Student: What surface of the target, a DUF4189 domain-containing protein, does this antibody Fv cover? Here are the sequences.

Target: MTLLVLLASLYVAPNAWAVGAIAIDDQMGDDEPAYGVAVGEDNKRSAKKAALRYCRQNGGSNCRFIVWFETCGAVAVSKDYYGYGYGRTKAKATADALNMCDSNECNIVSAECE

Starting Fv: VH: QVQLQESGPGLVAPSQSLSITCTVSGFSLTSYNVNWVRQPPGKGLEWLGMIRYDGETYYNSALKSRLSISKDNSKSQVFLKMNSLHTDDTARYYCARARRFIAAYWGQGTTLTVSS VL: DIVLTQSPASLSASVGETVTITCRASGNINMKLAWYQQKQGKSPQLLVYYAHILEDGVPSRFSGSGSGTQYSLKINSLQPEDFGSYYCQHFRISPWTFGGGTKLEIK

Predicted starting complex, target first:
């Protein structure tokens, strides 16, 4: 309904789609990277904060923001490498994460969609 | 605080051997990899090798017949040894901490001059 | 061995200009690339890793881009402290070689 147009009250969804984010800590010594993947956030700031929080909850002490995404995001890890991906589908996000990780030991550790 | 400090002989004659020590603090050598990198005067960075947290070593292909990297985890020391020195080995030698091969922390470097 | 070719080898620019330095790999390095800055007389410092990720504390005027075999470092609005040498390094497969460097000088 066009009325929504306006609403401020609308509270607000500031845009037509939710925002996700990925954070990683790749300074975990000999442990695999810590990671956080956030979805369903109202804006870029809150998505970044949520991803960093999840990364810390997963054991990261030096978590860093990596990327925002609109639909699906994924993280793959191996002993030596990691990768991340995003796209319109979980399949695309996970394929890109595995490709970036680029080792037969890589496994998807998180894949989240809006 | 992560710190790395290189120490070496400074001046060595050609055909002799080099030994440089990297003393680290603020992290365990059983958890992180250490790279060796050198830089001849006025020239670029040259990766020499790496010792991994579990002791596995990797070397520059052109130099590996002359290089040896080892460590003593309990003393927090990493060692670079190079045999059959040439004047072309004159350079500043760095050690650097890396987790996934990415060198985020570097020592100040130590200068080696190979001269008769 | 994967060879990294940086260009240009040297570059003169003025404060406030935007510059781009390139790094071409002889084989696919799949975004496993880092950029380092080295100021005269100092140790190298990490700027960018995984081709795009800015190291903590690095100013946002630096950005990395690229994929496959072609990579770039862009510096917007040069500051006096940005002059020095820049190196790329890959970490795809041993040996983890450096590019030849780009010297950025004040015009």

Tutor: It covers an acidic loop, a neighboring loop and strand bearing tyrosines, and the end of a helix. H: and L: mark the binder's heavy and light chains, target residues have no prefix, and numbering is sequential along each chain. All structures and binding changes here are computed, not measured. Each variant is compared with the incumbent, the best design so far.

Student: H:A104 in CDR-H3 has no steady contact, and L:M31 in CDR-L1 grazes M100. Is H:A104R/L:M31F likely to hurt the interaction?

Tutor: Yes, it likely hurts it badly. No reliable pose emerges, so there are no new contacts to explain why.

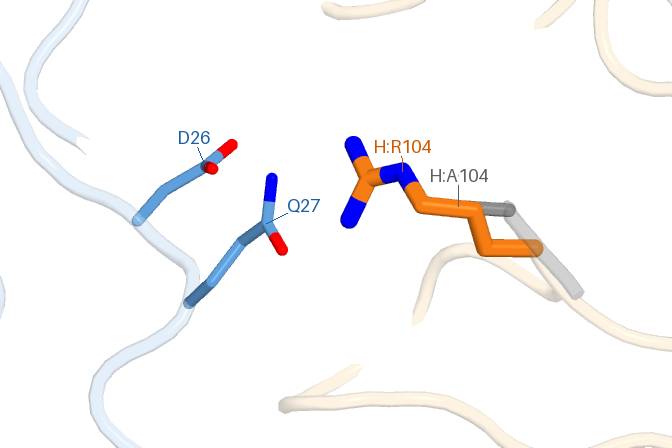
H:A104R near D26 and Q27, with the old side chain gray, the new one orange and target residues blue. Here and below, any dashes link polar atoms that lie close in one sampled model; the text follows the consensus of the predictions, so the two can differ.

Student: L:Y50 in CDR-L2 hydrogen-bonds to Y82's backbone and rests against Y82 and M100, while L:F91 in CDR-L3 bonds to Y81 through its backbone. With L:Y50F/L:F91I, would binding get stronger?

Tutor: No, it is predicted to weaken sharply, leaving the pose uncertain. Phenylalanine lacks tyrosine's hydrogen-bonding hydroxyl, and isoleucine branches near the backbone, so either could be responsible.

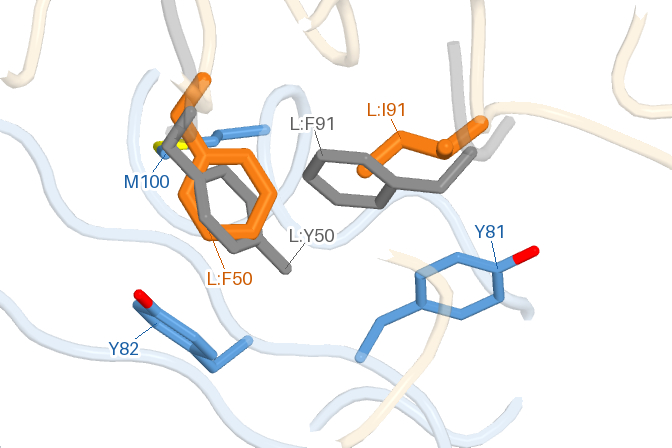
L:Y50F/L:F91I beside Y81, Y82 and M100.

Student: H:R52 in CDR-H2 sits near the like-charged K79. L:R92 in CDR-L3 has a salt bridge to D102 and a backbone bond to Y81. Assume H:R52W/L:R92H were introduced. Is binding predicted to drop?

Tutor: Yes, steeply, with no dependable pose. Any relief of repulsion is apparently outweighed, perhaps by tryptophan's bulk or a poor fit for histidine.

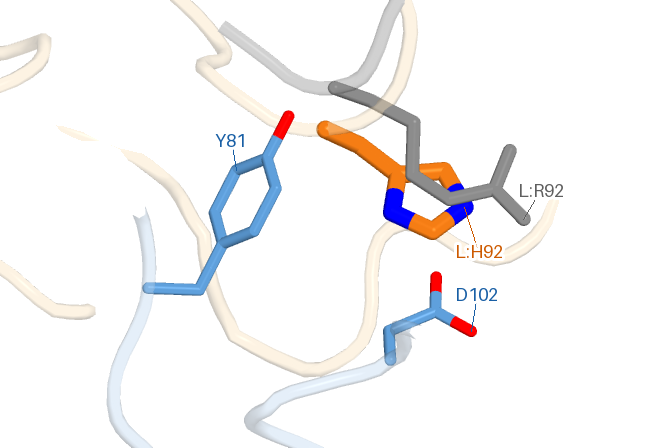
L:R92H beside Y81 and D102.

Student: H:T30 in CDR-H1 brushes D30, and the backbone of L:L54 in CDR-L2 bonds to R64. Does H:T30V/L:L54F leave binding intact?

Tutor: No, it severely impairs predicted binding, and the Fv has no clear placement. The old contacts don't explain this, since phenylalanine could make the same backbone bond.

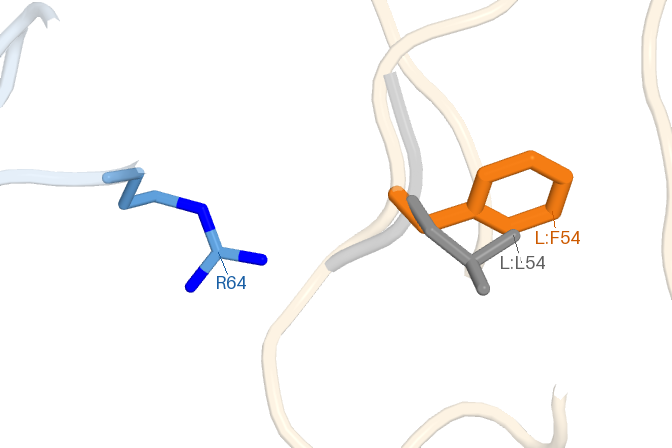
L:L54F near R64, superimposed on the incumbent's pose.

Student: H:R100 in CDR-H3 bonds to the backbones of D31 and K79 and lies against P33 and D80. Changing it along with K79's neighbor H:R52, does H:R52W/H:R100K retain less affinity than the incumbent?

Tutor: Yes, it is expected to retain far less, and its pose is unresolved. Lysine keeps the charge but lacks arginine's broad, flat hydrogen-bonding head. That may matter, though the tryptophan could also be the cause.

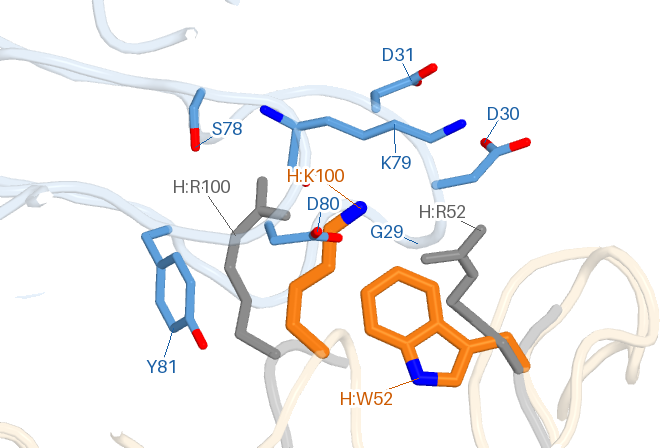
H:R52W/H:R100K around D30, D31, K79 and D80, superimposed on the incumbent's pose.

Student: Framework residue L:Y49 touches and hydrogen-bonds to R64, and L:R92 still engages D102 and Y81. With L:Y49E/L:R92H, is binding tightened or loosened?

Tutor: Greatly loosened, by the look of the prediction, with no trustworthy pose. Glutamate might seem to suit R64, but the acidic D26 is nearby too. Its effect cannot be separated from the histidine's.

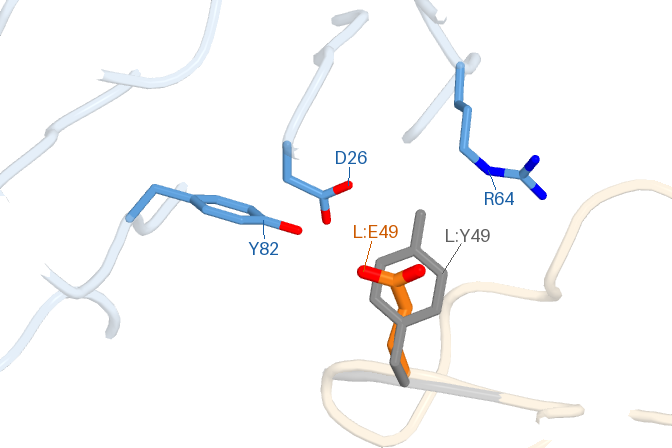
L:Y49E near D26, R64 and Y82, superimposed on the incumbent's pose.

Student: H:Y53 in CDR-H2 contacts D30 and hydrogen-bonds to K79. H:R99 in CDR-H3 lies against D26 and Q27 and bonds to the G29 and D31 backbones. Is H:Y53S/H:R99N likely to hurt?

Tutor: No, it should actually help, and it becomes the incumbent. H:N99 keeps the Q27 contact and G29 bond. H:S53 hydrogen-bonds to D30, as does H:N33 now, and H:R52 gains a salt bridge to it. The smaller side chains plausibly let this aspartate settle among polar partners.

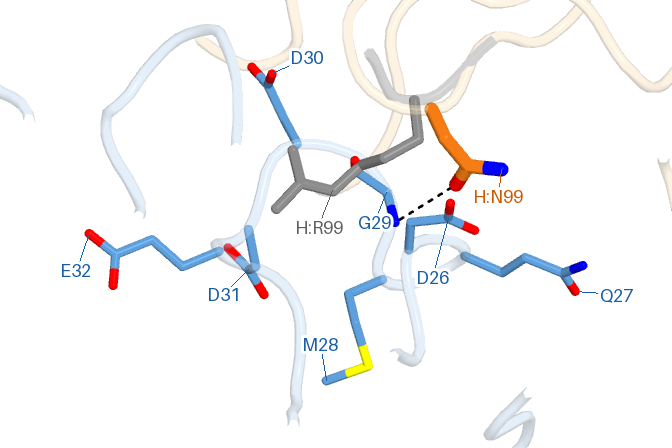
H:R99N beside the target loop from D26 to E32.

Student: H:N99 now holds Q27 and G29, while L:N30 in CDR-L1 bonds to D102 and the backbone of the target's N99. If the binder carried H:N99R/L:N30K, would binding get stronger?

Tutor: No, it would weaken greatly in the prediction, with no convincing pose. Long, positive side chains may be unable to reproduce the asparagines' short-range hydrogen bonds.

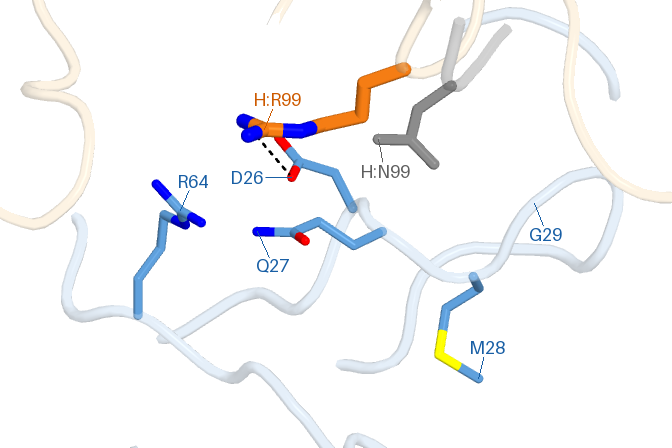
H:N99R near D26, Q27 and G29.

Student: H:F101 in CDR-H3 rests against D80 and Y81. Assuming H:F101L, is binding predicted to drop?

Tutor: No, it's predicted to rise, and the substitution is kept. Leucine touches the same residues, while R64 loses its packing with L:Y49 and a salt bridge with L:E55. The contacts don't explain the gain, but an aromatic ring seems unnecessary here.

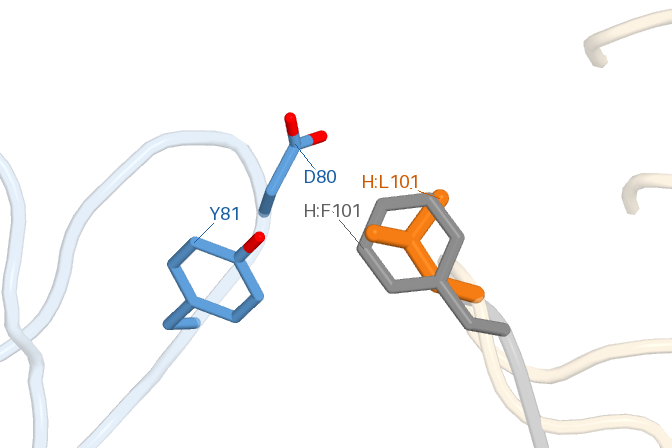
H:F101L beside D80 and Y81.

Student: L:I53 in CDR-L2 now only skims R64 and Y82, and L:I93 in CDR-L3 has no lasting contact. Does L:I53L/L:I93G leave binding intact?

Tutor: Yes, and predicted binding improves, so both carry forward. L:L53 lightly touches R64, I66, Y82 and Y84, while L:G93 takes over the backbone bond to Y81 from L:R92. Glycine's flexibility may ease the loop into place, though neither substitution can be credited alone.

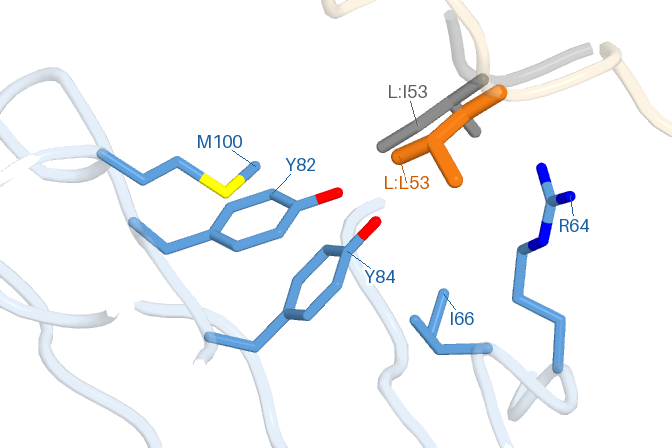
L:I53L among R64, I66, Y82 and Y84.

Student: H:A104 still lacks a steady partner, and L:N30 still bonds to the target's N99 and D102. Does H:A104R/L:N30K retain less affinity than the incumbent?

Tutor: Yes, it is predicted to retain less and is set aside. H:R104 gains a salt bridge and a hydrogen bond to D26, but L:K30 only grazes N99 and M100. Losing the asparagine's bonds may cost more than the new charge pair offers.

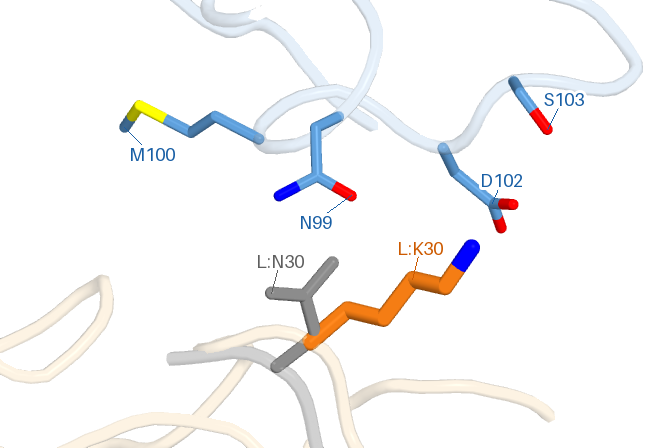
L:N30K near the target's N99, M100 and D102.

Student: L:R92 is left with its salt bridge to D102. With L:R92Y, is binding tightened or loosened?

Tutor: Seemingly neither, in the prediction, so arginine stays. L:Y92 loses the bridge and takes the Y81 backbone bond back from L:G93. The bridge therefore looks dispensable, which suggests its loss alone does not explain the histidine variants.

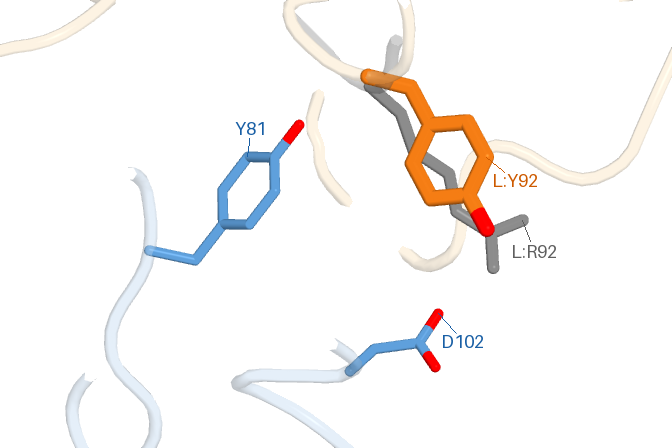
L:R92Y beside Y81 and D102.

Student: H:N99 touches Q27 and bonds to G29's backbone. Is H:N99R by itself likely to hurt?

Tutor: Yes, it likely does, so asparagine stays. Arginine forms a salt bridge with D26 and hydrogen bonds with D26 and Q27, and L:K32 gains a bridge to D102. Yet the G29 backbone bond disappears. A compact fit to this loop may matter more than extra charge pairs.

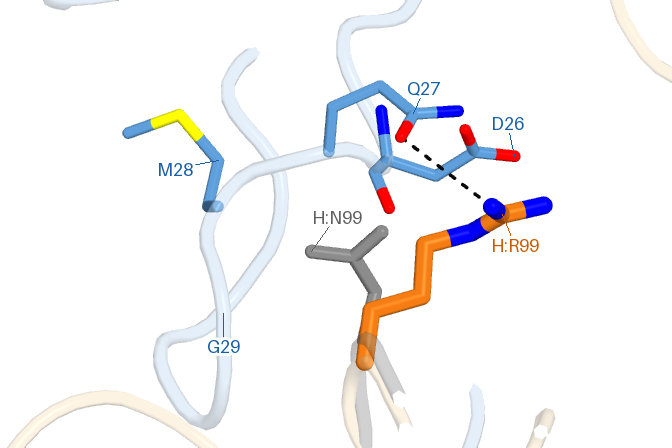
H:N99R beside D26, Q27, M28 and G29.

Student: H:A104 remains without a steady contact, and L:M31 just brushes M100. If this incumbent carried H:A104R/L:M31F, would binding get stronger?

Tutor: No, it is expected to weaken, though this time there is a pose to read. H:R104 bridges to D26, and L:F31 finds no steady partner. H:N99 loses its G29 bond and H:N33 its packing with D30, so reaching D26 may disturb the grip on the rest of that loop.

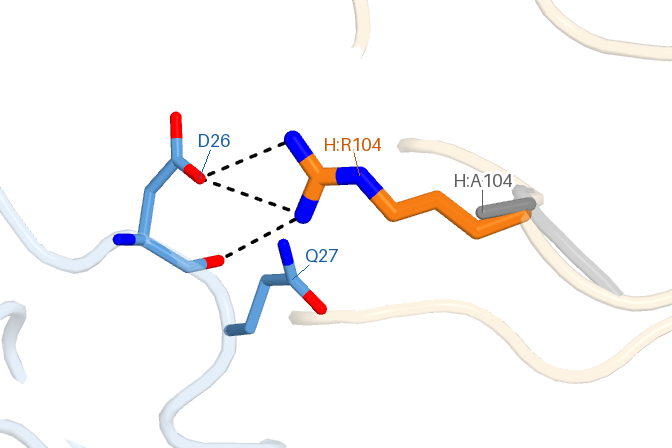
H:A104R beside D26 and Q27.

Student: Next to H:N99, with its Q27 and G29 contacts, H:R100 now bonds to the backbones of G29, S78, K79 and Y81 and touches D30, D80 and Y81. Assuming H:N99Y/H:R100Y, is binding predicted to drop?

Tutor: Yes, it is, and the incumbent stands. H:Y99 only rests on Q27. H:Y100 packs against both loops but keeps just the S78 bond. New contacts from H:Y32 and H:R52 apparently don't compensate for the lost backbone bonds.

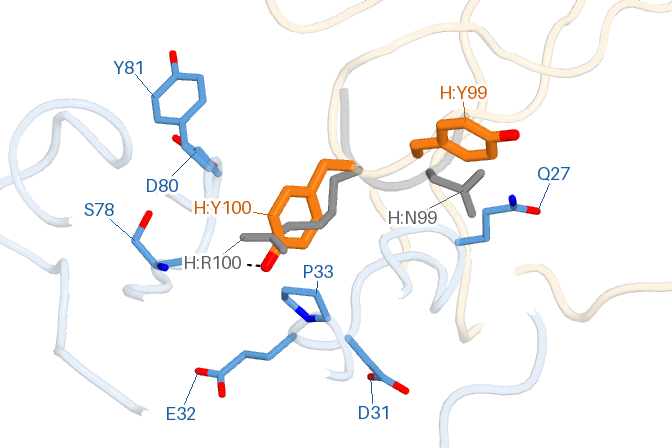
H:N99Y/H:R100Y around Q27, P33, S78, D80 and Y81.

Student: H:S53 bonds to D30, and L:L53 makes light contact around I66 and Y84. Does restoring the starting residues, H:S53Y/L:L53I, leave binding intact?

Tutor: No, it impairs predicted binding severely. L:I53 packs against I66 and Y84, and H:Y53 regains its K79 bond, but D30 loses its bonds to serine, H:N33 and H:R52. Tyrosine probably obstructs that network, although the isoleucine may contribute to the decline.

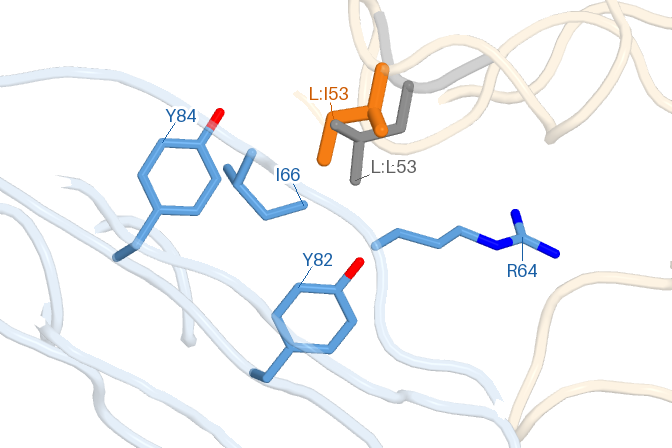
L:L53I among R64, I66, Y82 and Y84.

Student: Which design is best overall?

Tutor: The one carrying H:Y53S/H:R99N/H:F101L/L:I53L/L:I93G. Its predicted binding is far better than the start's, and its interface is modelled with confidence.

Final Fv: VH: QVQLQESGPGLVAPSQSLSITCTVSGFSLTSYNVNWVRQPPGKGLEWLGMIRSDGETYYNSALKSRLSISKDNSKSQVFLKMNSLHTDDTARYYCARANRLIAAYWGQGTTLTVSS VL: DIVLTQSPASLSASVGETVTITCRASGNINMKLAWYQQKQGKSPQLLVYYAHLLEDGVPSRFSGSGSGTQYSLKINSLQPEDFGSYYCQHFRGSPWTFGGGTKLEIK

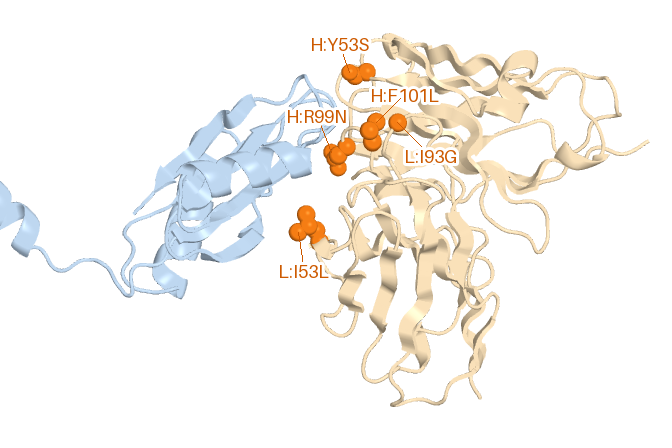
The final complex, with the target pale blue, the binder pale orange and side chains that differ from the start as orange spheres.

Student: So what does this target want from a binder?

Tutor: The predictions favor polar partners around D30: a small serine at H:53, asparagine at H:33 and arginine at H:52. In CDR-H3 they favor asparagine at H:99 for G29's backbone, arginine at H:100 to link both target loops, and leucine at H:101 against D80 and Y81.

In the light chain, the favored design keeps L:N30 bonded to the helix end and D102, tyrosines at L:49 and L:50 facing R64 and Y82, and L:F91 against Y81. It also pairs leucine at L:53 with glycine at L:93, while L:92 tolerates arginine or tyrosine.

The predictions argue against bulky residues at H:53 and H:99, and against adding positive charge simply because the surface is acidic: every variant that gained a salt bridge to D26 fared worse. Many of these preferences come from paired substitutions and remain tentative, but together they favor a close fit to D30 and the target's exposed backbone.